# Side-chain replacements in a minibinder against Babesia Vps28

The target was the putative vacuolar sorting protein 28 from Babesia, possibly a single domain of it.

Target sequence: MTELTGQSETLNELNVDRLANVYSLLQALEHLEDSFISGYVTEKEYAEECNELLSLCQILEEATPNVFEALAKEYNVKCPLALNRLRKGTPGVQNNSIQKNKSNDAYLMFELSEQFITLVDALKLGCNSVEEIYPLIHDLVTSLNCLDKTMDKCNENNVVSSAIEKLGKWDTLLKNMAAYDKLQENELRQMALDTETIYGSFKIHLRTQV

Starting binder sequence: FQLLVEYYRSLGGPEGEFRLGILEIMDKIAQALAESGASSKEEIERVMAALTVEFAEDWDELIRQNRERRAARQ

Backbone model:
């Protein structure tokens, strides 16, 4: 297939899971904008939810710049209100009374989900070098430490503490290896198992609130 | 989005009902696209168009429920 230069190459780096997240955010933002213009949501509701969605979009754009416009162009997604809002980076009303500090845990949970998926996908694609894997592991450990600090008084830190312990061992191991070193097949299998087990534990823990 | 939805659901408060609804629909859309098996540009475009239509009613229902909750306060 003949490709256009630039934009389509950006999307070729995305896996389906990340593509799906970008698309769903575009849909949510477009519908929220339309509902506000139509008068179906209040200024307060709109500003709060718009800021939340924009924060999630920023996370994805940090990983893949300009991904929202690239996706809309590549797949002919009709989301003009969402794209305009993303370019402006603020809600369509002047509502500066909205505080953004109340969603810190939600932000960390979304970031963790993306980081888990990224690592699992890298392992499935056969990535085995320290230089490819270490940044992914380190990012996970860093985010887990941030979450642990936020949930400092939490009775649920057992799940977070276990995750930090397991992934911290991998972080330390890889930190001491040279960038061009490669992990053995059994080490990669164990890392994938550890990662998937930890992700599953988070899902079960949140569902049951134990 | 799954982890985020689980987090807000675990809180269980009424203060996040609209946000939870938005996140749940986003999660369903994302799962449907990821599970579609689409890999080519044309397949993905078709699935996205179909999902836009499929979930249009879900978005309308979310907005209606939010308006009903707001009206009930009066």
């Amino acid at each position: 297939m003949t490709e256009l230069t630039g934009q389509s190459e950006t999307l070729n780096e995305l896996n389906v899971d990340r593509l799906a997240n970008v698309y769903s955010l575009l849909q949510a933002l477009e519908h929220l904008e339309d509902s506000f213009i139509s008068g179906y949501v209040t200024e307060k509701e709109y500003a709060e939810e718009c800021n939340e969605l924009l924060s999630l979009c920023q996370i994805l754009e940090e990983a893949t710049p300009n991904v929202f416009e690239a996706l809309a162009k590549e797949y002919n997604v009709k989301c003009p209100l969402a794209l305009n809002r993303l370019r402006k980076g603020t809600p369509g009303v002047q509502n500066n009374s909205i505080q953004k500090n109340k969603s810190n845990d939600a932000y960390l949970m979304f970031e963790l989900s993306e980081q888990f998926i990224t690592l699992v996908d890298a392992l499935k694609l056969g990535c085995n070098s320290v230089e490819e894997i270490y940044p992914l592991i380190h990012d996970l450990v860093t985010s887990l430490n941030c979450l642990d600090k936020t949930m400092d008084k939490c009775n649920e830190n057992n799940v977070v503490s276990s995750a930090i312990e397991k992934l911290g061992k991998w972080d330390t191991l890889l930190k001491n290896m040279a960038a061009y070193d490669k992990l053995q097949e059994n080490e990669l299998r164990q890392m994938a198992l550890d990662t998937e087990t930890i992700y599953g534990s988070f899902k079960i823990h949140l569902r049951t609130q134990v | 989005f799954q982890l985020l939805v689980e987090y807000y659901r675990s809180l269980g408060g009424p203060e996040g009902e609209f946000r939870l609804g938005i996140l749940e629909i986003m999660d369903k859309i994302a799962q449907a696209l990821a599970e579609s098996g689409a890999s080519s540009k044309e397949e993905i475009e078709r699935v996205m168009a179909a999902l836009t239509v499929e979930f249009a009613e879900d978005w309308d229902e979310l907005i209606r429920q939010n308006r009903e909750r707001r009206a009930a306060r009066q």

Every structure and binding outcome described here was predicted by computation, not measured.

## The N-terminal loop and the helical face

The first variant was L3F/A34K. Binder L3, in the N-terminal loop, lay against target M109 and S113, while A34 in helix 2 grazed target V16, D17 and A20. Of the two sequences, the variant was the better predicted binder, and it became the parent sequence. F3 also reached target F202 and L206, and K34 formed a salt bridge with target D17. Either the added burial or the charge pair may have helped.

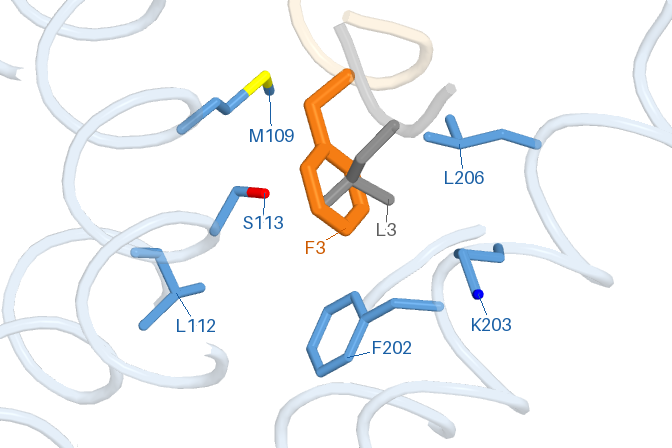
L3F beside target M109, S113, F202 and L206, with the old side chain gray, the new one orange and target residues blue. Throughout, dashed lines are the polar contacts of just the one model drawn; the discussion ignores those that don't recur across predictions.

Before F1Y/N66R, binder F1 touched target N21, L25 and F110, and N66 in helix 3 hydrogen-bonded to target E45. With these replacements, binding was predicted to be poorer. Y1 left target L25 and hydrogen-bonded to target S24, while R66 paired with target E45. The new polar contacts may not have repaid the cost of shedding water.

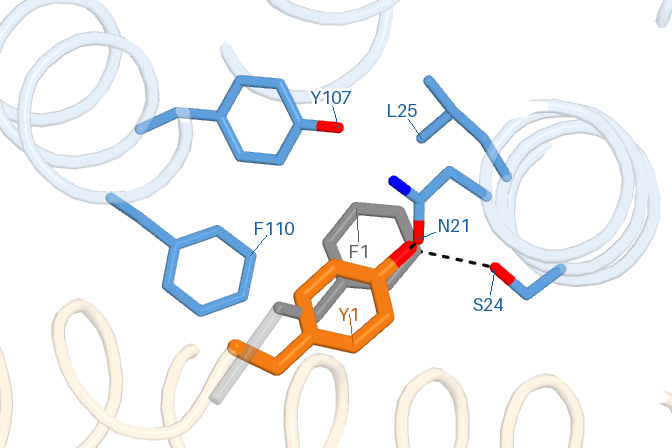
F1Y with target N21, S24, L25 and F110.

R19Y/M48V replaced an arginine in helix 2 that bridged to target E49 and E52, and a methionine in helix 3 nestled among target L19, Y23, L71 and Y75. The complex was expected to form far less readily. In a shifted pose, Y19 met target E52, S55 and L56 without salt bridges, and V48 retained only target Y23. Valine was probably too short for that hydrophobic pocket, though its effect was not isolated.

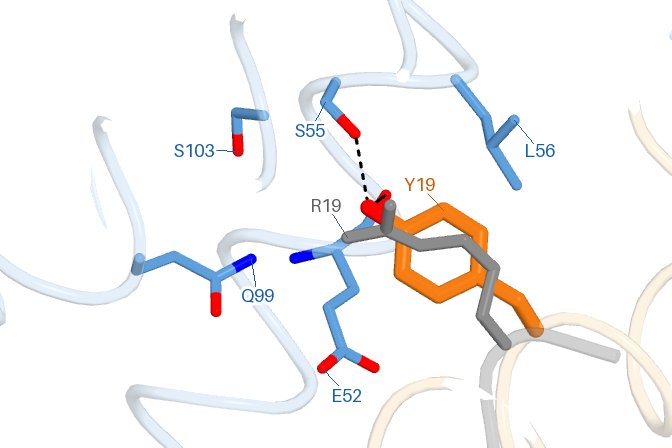
R19Y near target E52, S55 and L56, with the old binder laid onto the new pose.

N66L altered the asparagine that hydrogen-bonded to target E45. The modelled grip stayed about the same, and the parent sequence was kept. L66 only brushed target E49, suggesting that the hydrogen bond was dispensable.

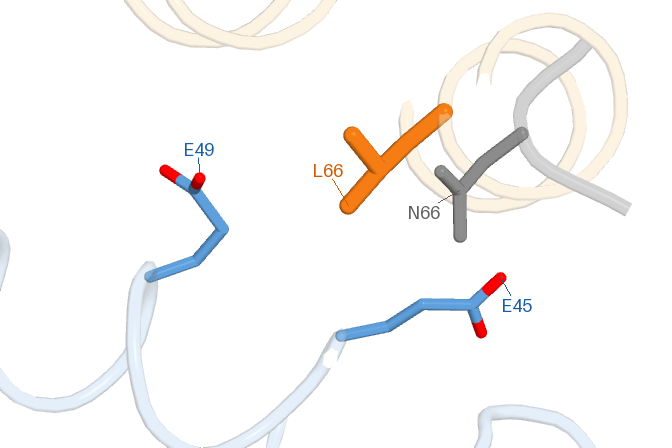
N66L with target E45 and E49.

F18W/E45K changed binder F18 in helix 2, which contacted target L32, V41 and E49, and binder E45 in helix 3, which rested on target Y75 and N76. Relative to the parent sequence, this made a far poorer predicted binder. W18 touched target V41 and E45, and K45 kept only target Y75. The larger ring may have fitted badly, but the charge reversal could also have mattered.

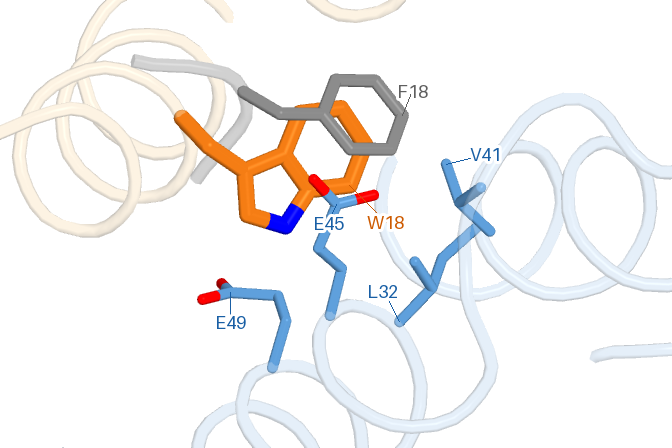
F18W among target L32, V41, E45 and E49.

Y7L/L33R replaced a helix 1 tyrosine lying on target S103 and A106, and a helix 2 leucine covering target L19, A20 and Y23. Computed binding strength fell sharply. The variant could not be placed reliably, so its contacts were unknown. Putting a charge against a nonpolar patch was one plausible cause, and losing the aromatic ring another.

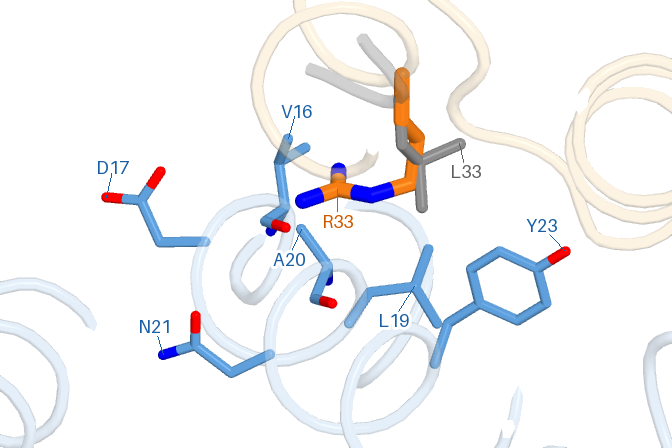
L33R laid onto the earlier design's pose, near target L19, A20 and Y23.

Next came M26L/E45M. Binder M26, midway along helix 2, touched target S24, L25, A28 and L53, and binder E45 met target Y75 and N76. Neither parent nor variant was clearly the better predicted binder, so the parent stayed. L26 lost target L53 but made a backbone hydrogen bond to target S24, and M45 held target Y75. Leucine apparently preserved enough of the packing.

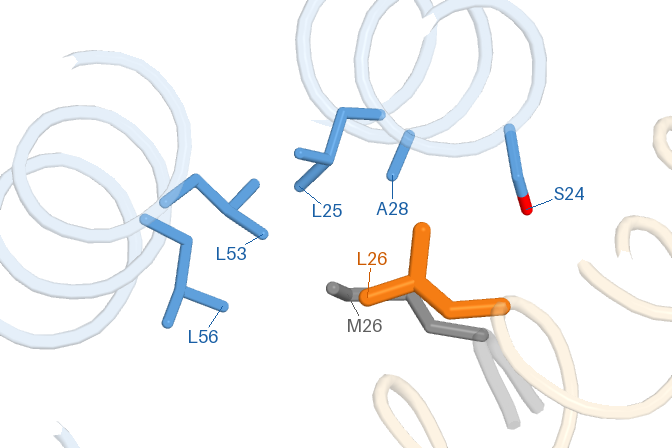
M26L with target S24, L25, A28 and L53.

I29F enlarged a helix 2 side chain that sat against target Y23, S24 and Q27. Binding was predicted to be comparable, and the replacement was not kept. F29 contacted target A20, Y23 and S24 as the binder shifted. Gains along helix 2 may have offset losses in the loop.

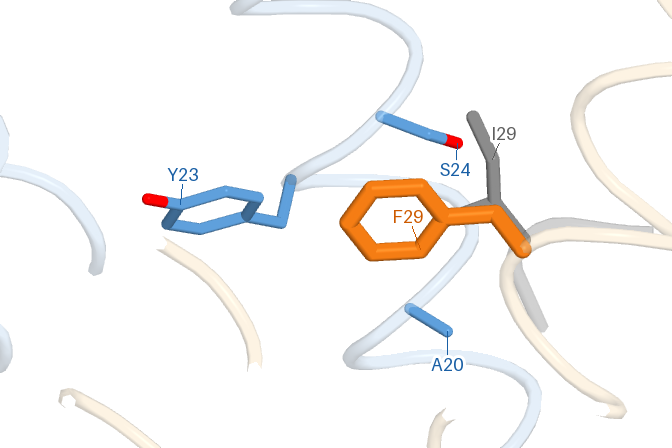
I29F near target A20, Y23 and S24, with the old binder laid onto the new pose.

Before Q2L/W59L, binder Q2 skimmed target K203, while W59 in helix 3 lay across target Q27, A28 and H31, hydrogen-bonding to the glutamine. The complex was expected to form less readily. The pose moved, L2 found no steady partner, and L59 lost target Q27. Leucine lacks tryptophan's broad ring and hydrogen-bond donor, which may have contributed.

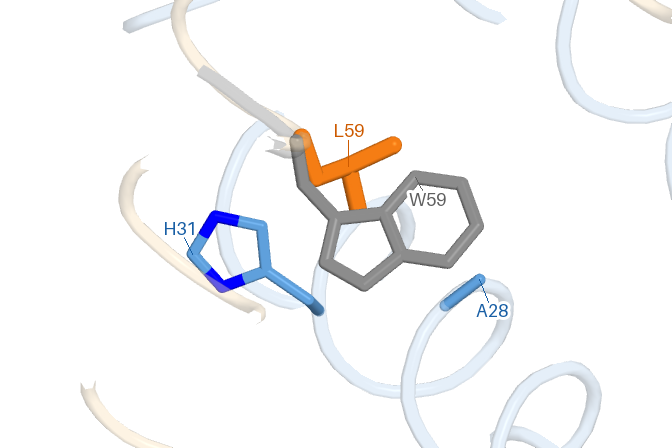
W59L near target A28 and H31, with the old binder laid onto the new pose.

L4P altered a loop residue that contacted target L56, A106 and F110. The modelled grip tightened, and this variant became the parent sequence. P4 itself only grazed target E52 and L56, but the loop rearranged: binder F1 left target L25 and F110 for L56 and I59, and gained a backbone hydrogen bond to target N21. Proline's restricted backbone may have favored this arrangement.

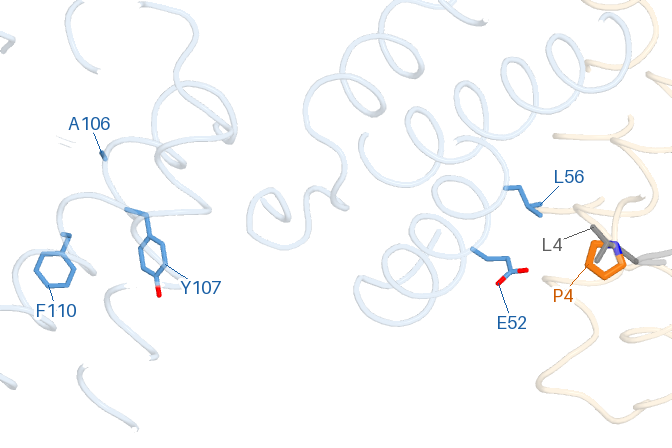
L4P with target E52, L56, A106 and F110.

F3I/E45H was made with binder F3 now resting on target N21, S24 and L25, and binder E45 on target Y75. It gave an equivalent predicted binder and was set aside. I3 made only faint contact with target N21 and S24, while H45 added a hydrogen bond to the backbone of target Y75, possibly in compensation.

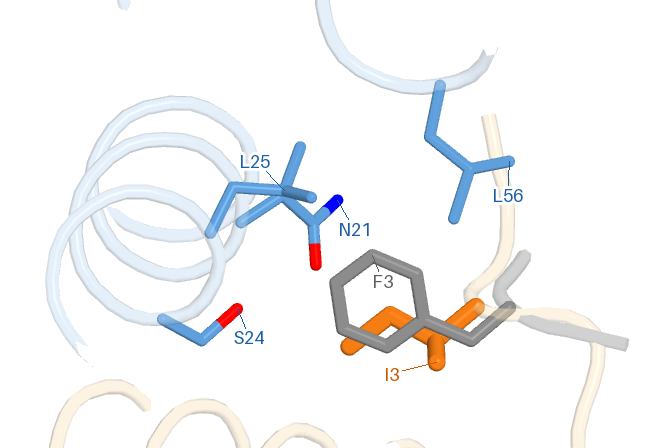
F3I with target N21, S24 and L25.

## Along helices 2 and 3

F18V removed the ring that lay against target L32, V41 and E49. Predicted binding strength dropped steeply. V18 reached only target E49, so the phenylalanine's hold on the two hydrophobic side chains was probably important.

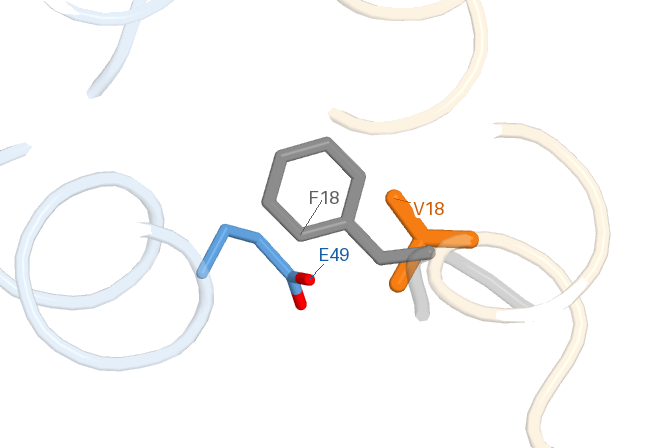
F18V beside target E49, with the old binder laid onto the new pose.

R67Q replaced an arginine late in helix 3 that leaned on target Y40. Neither sequence was clearly the better predicted binder, and the parent was retained. Q67 scarcely reached that tyrosine, suggesting that the contact contributed little.

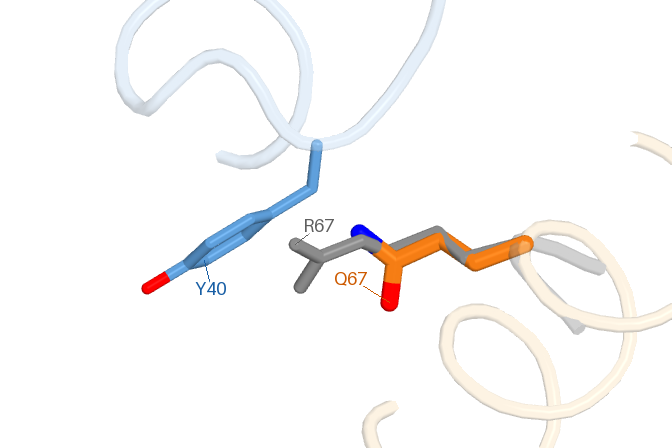
R67Q beside target Y40.

I22F/E45F put rings at binder I22 in helix 2, which touched target E49, and binder E45, which touched target Y75. Binding was predicted to be far poorer. F22 met target A28 and L32 instead, while F45 stayed on the tyrosine. Crowding near binder F18 was conceivable, but the contacts did not explain so large a loss.

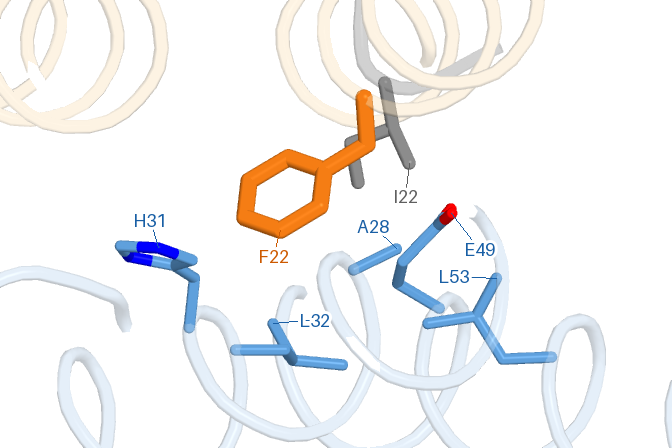
I22F among target A28, L32 and E49.

I44P/E45G replaced neighboring helix 3 residues that both rested on target Y75. The complex was expected to form less readily. P44 kept its contact, G45 nearly lost it, and binder K41 came away from target E74 and Y75. Proline and glycine both tend to destabilize helices and may have loosened this stretch.

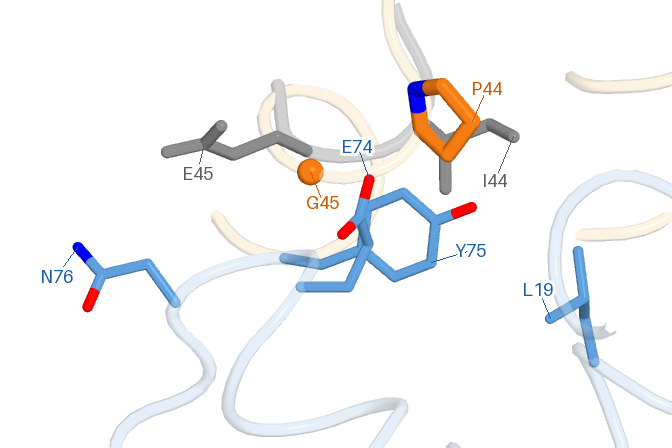
I44P/E45G with target L19, E74, Y75 and N76.

A30S/N66L altered a helix 2 alanine touching target A20 and the asparagine hydrogen-bonded to target E45. The computed grip tightened, and both replacements entered the parent sequence. In a shifted pose, S30 hydrogen-bonded to target D17, while L66 brushed target E49. Because N66L alone had been neutral in an earlier parent, the serine was the likelier contributor.

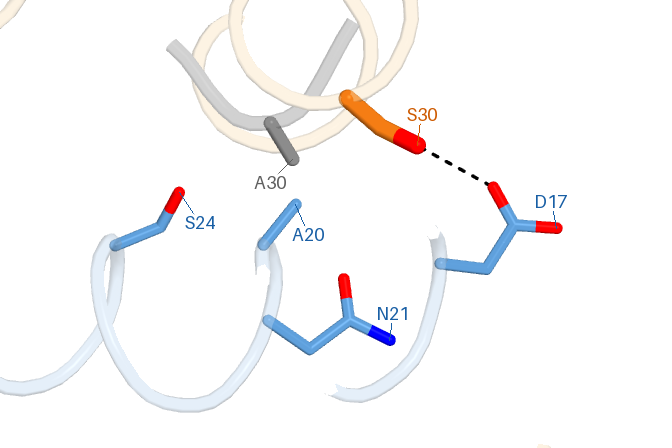
A30S with target D17, A20 and N21.

R19M removed the binder charge that paired with target E49 and E52. The variant was predicted to bind about as well as the parent sequence and was not adopted. M19 lay along target E52, L53 and L56, so hydrophobic packing apparently substituted for the salt bridges.

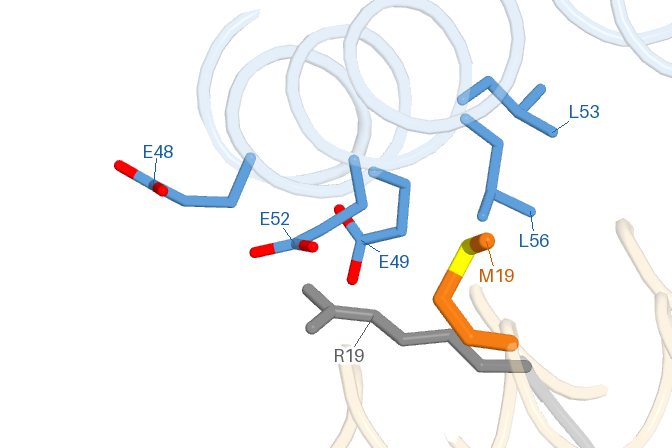
R19M among target E49, E52, L53 and L56.

E45K reversed the charge of a binder residue that touched target Y75 and hydrogen-bonded to target N76. Predicted binding strength held steady, and the parent stayed. K45 touched both residues without the hydrogen bond. This tolerance suggested that F18W had driven the earlier F18W/E45K loss, although the parents differed.

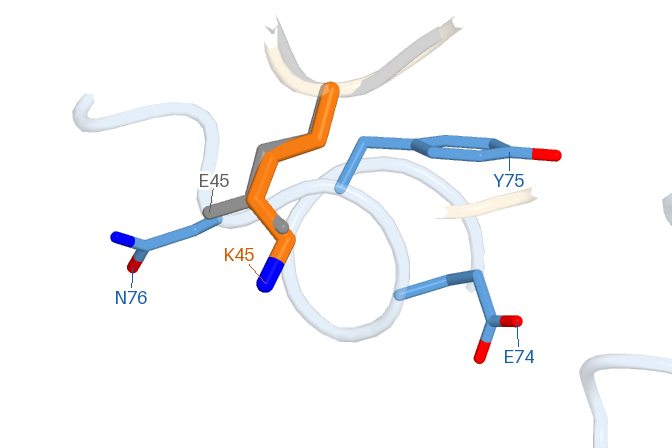
E45K with target E74, Y75 and N76.

## The interface as a whole

The best design carried L3F/L4P/A30S/A34K/N66L. It was predicted to bind far better than the starting sequence, with a confidently modelled interface.

Final binder sequence: FQFPVEYYRSLGGPEGEFRLGILEIMDKISQALKESGASSKEEIERVMAALTVEFAEDWDELIRQLRERRAARQ

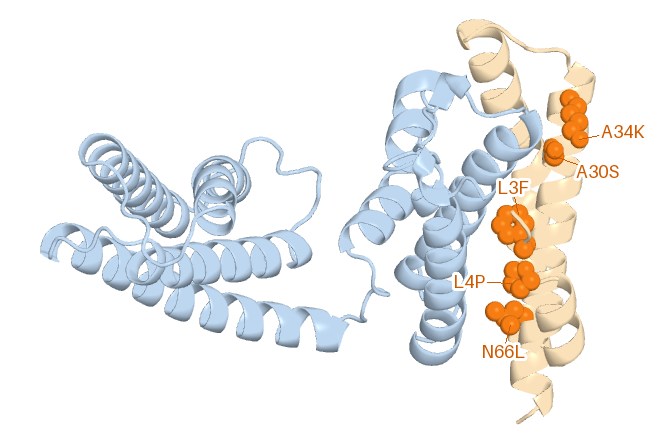
The final complex, with the target pale blue, the binder pale orange and side chains that differ from the start as orange spheres.

The predictions favored a hydrophobic helical face with polar partners at its edge. Single replacements gave the clearest support to phenylalanine at binder position 18 and proline at loop position 4. Paired replacements suggested, less firmly, a long nonpolar M48 among target L19, Y23, L71 and Y75, an aromatic W59 over target Q27 and H31, and a nonpolar L33 by target A20. Target D17 appeared to suit a small hydrogen-bond donor at binder position 30 and a positive charge at 34.

Binder positions 26, 29, 45, 66 and 67 tolerated some change, and position 19 accepted arginine or methionine. The predictions disfavored shrinking F18, and probably enlarging it. They also went against variants that shortened M48 or W59, charged position 33, put a ring at 22, or brought proline and glycine into helix 3.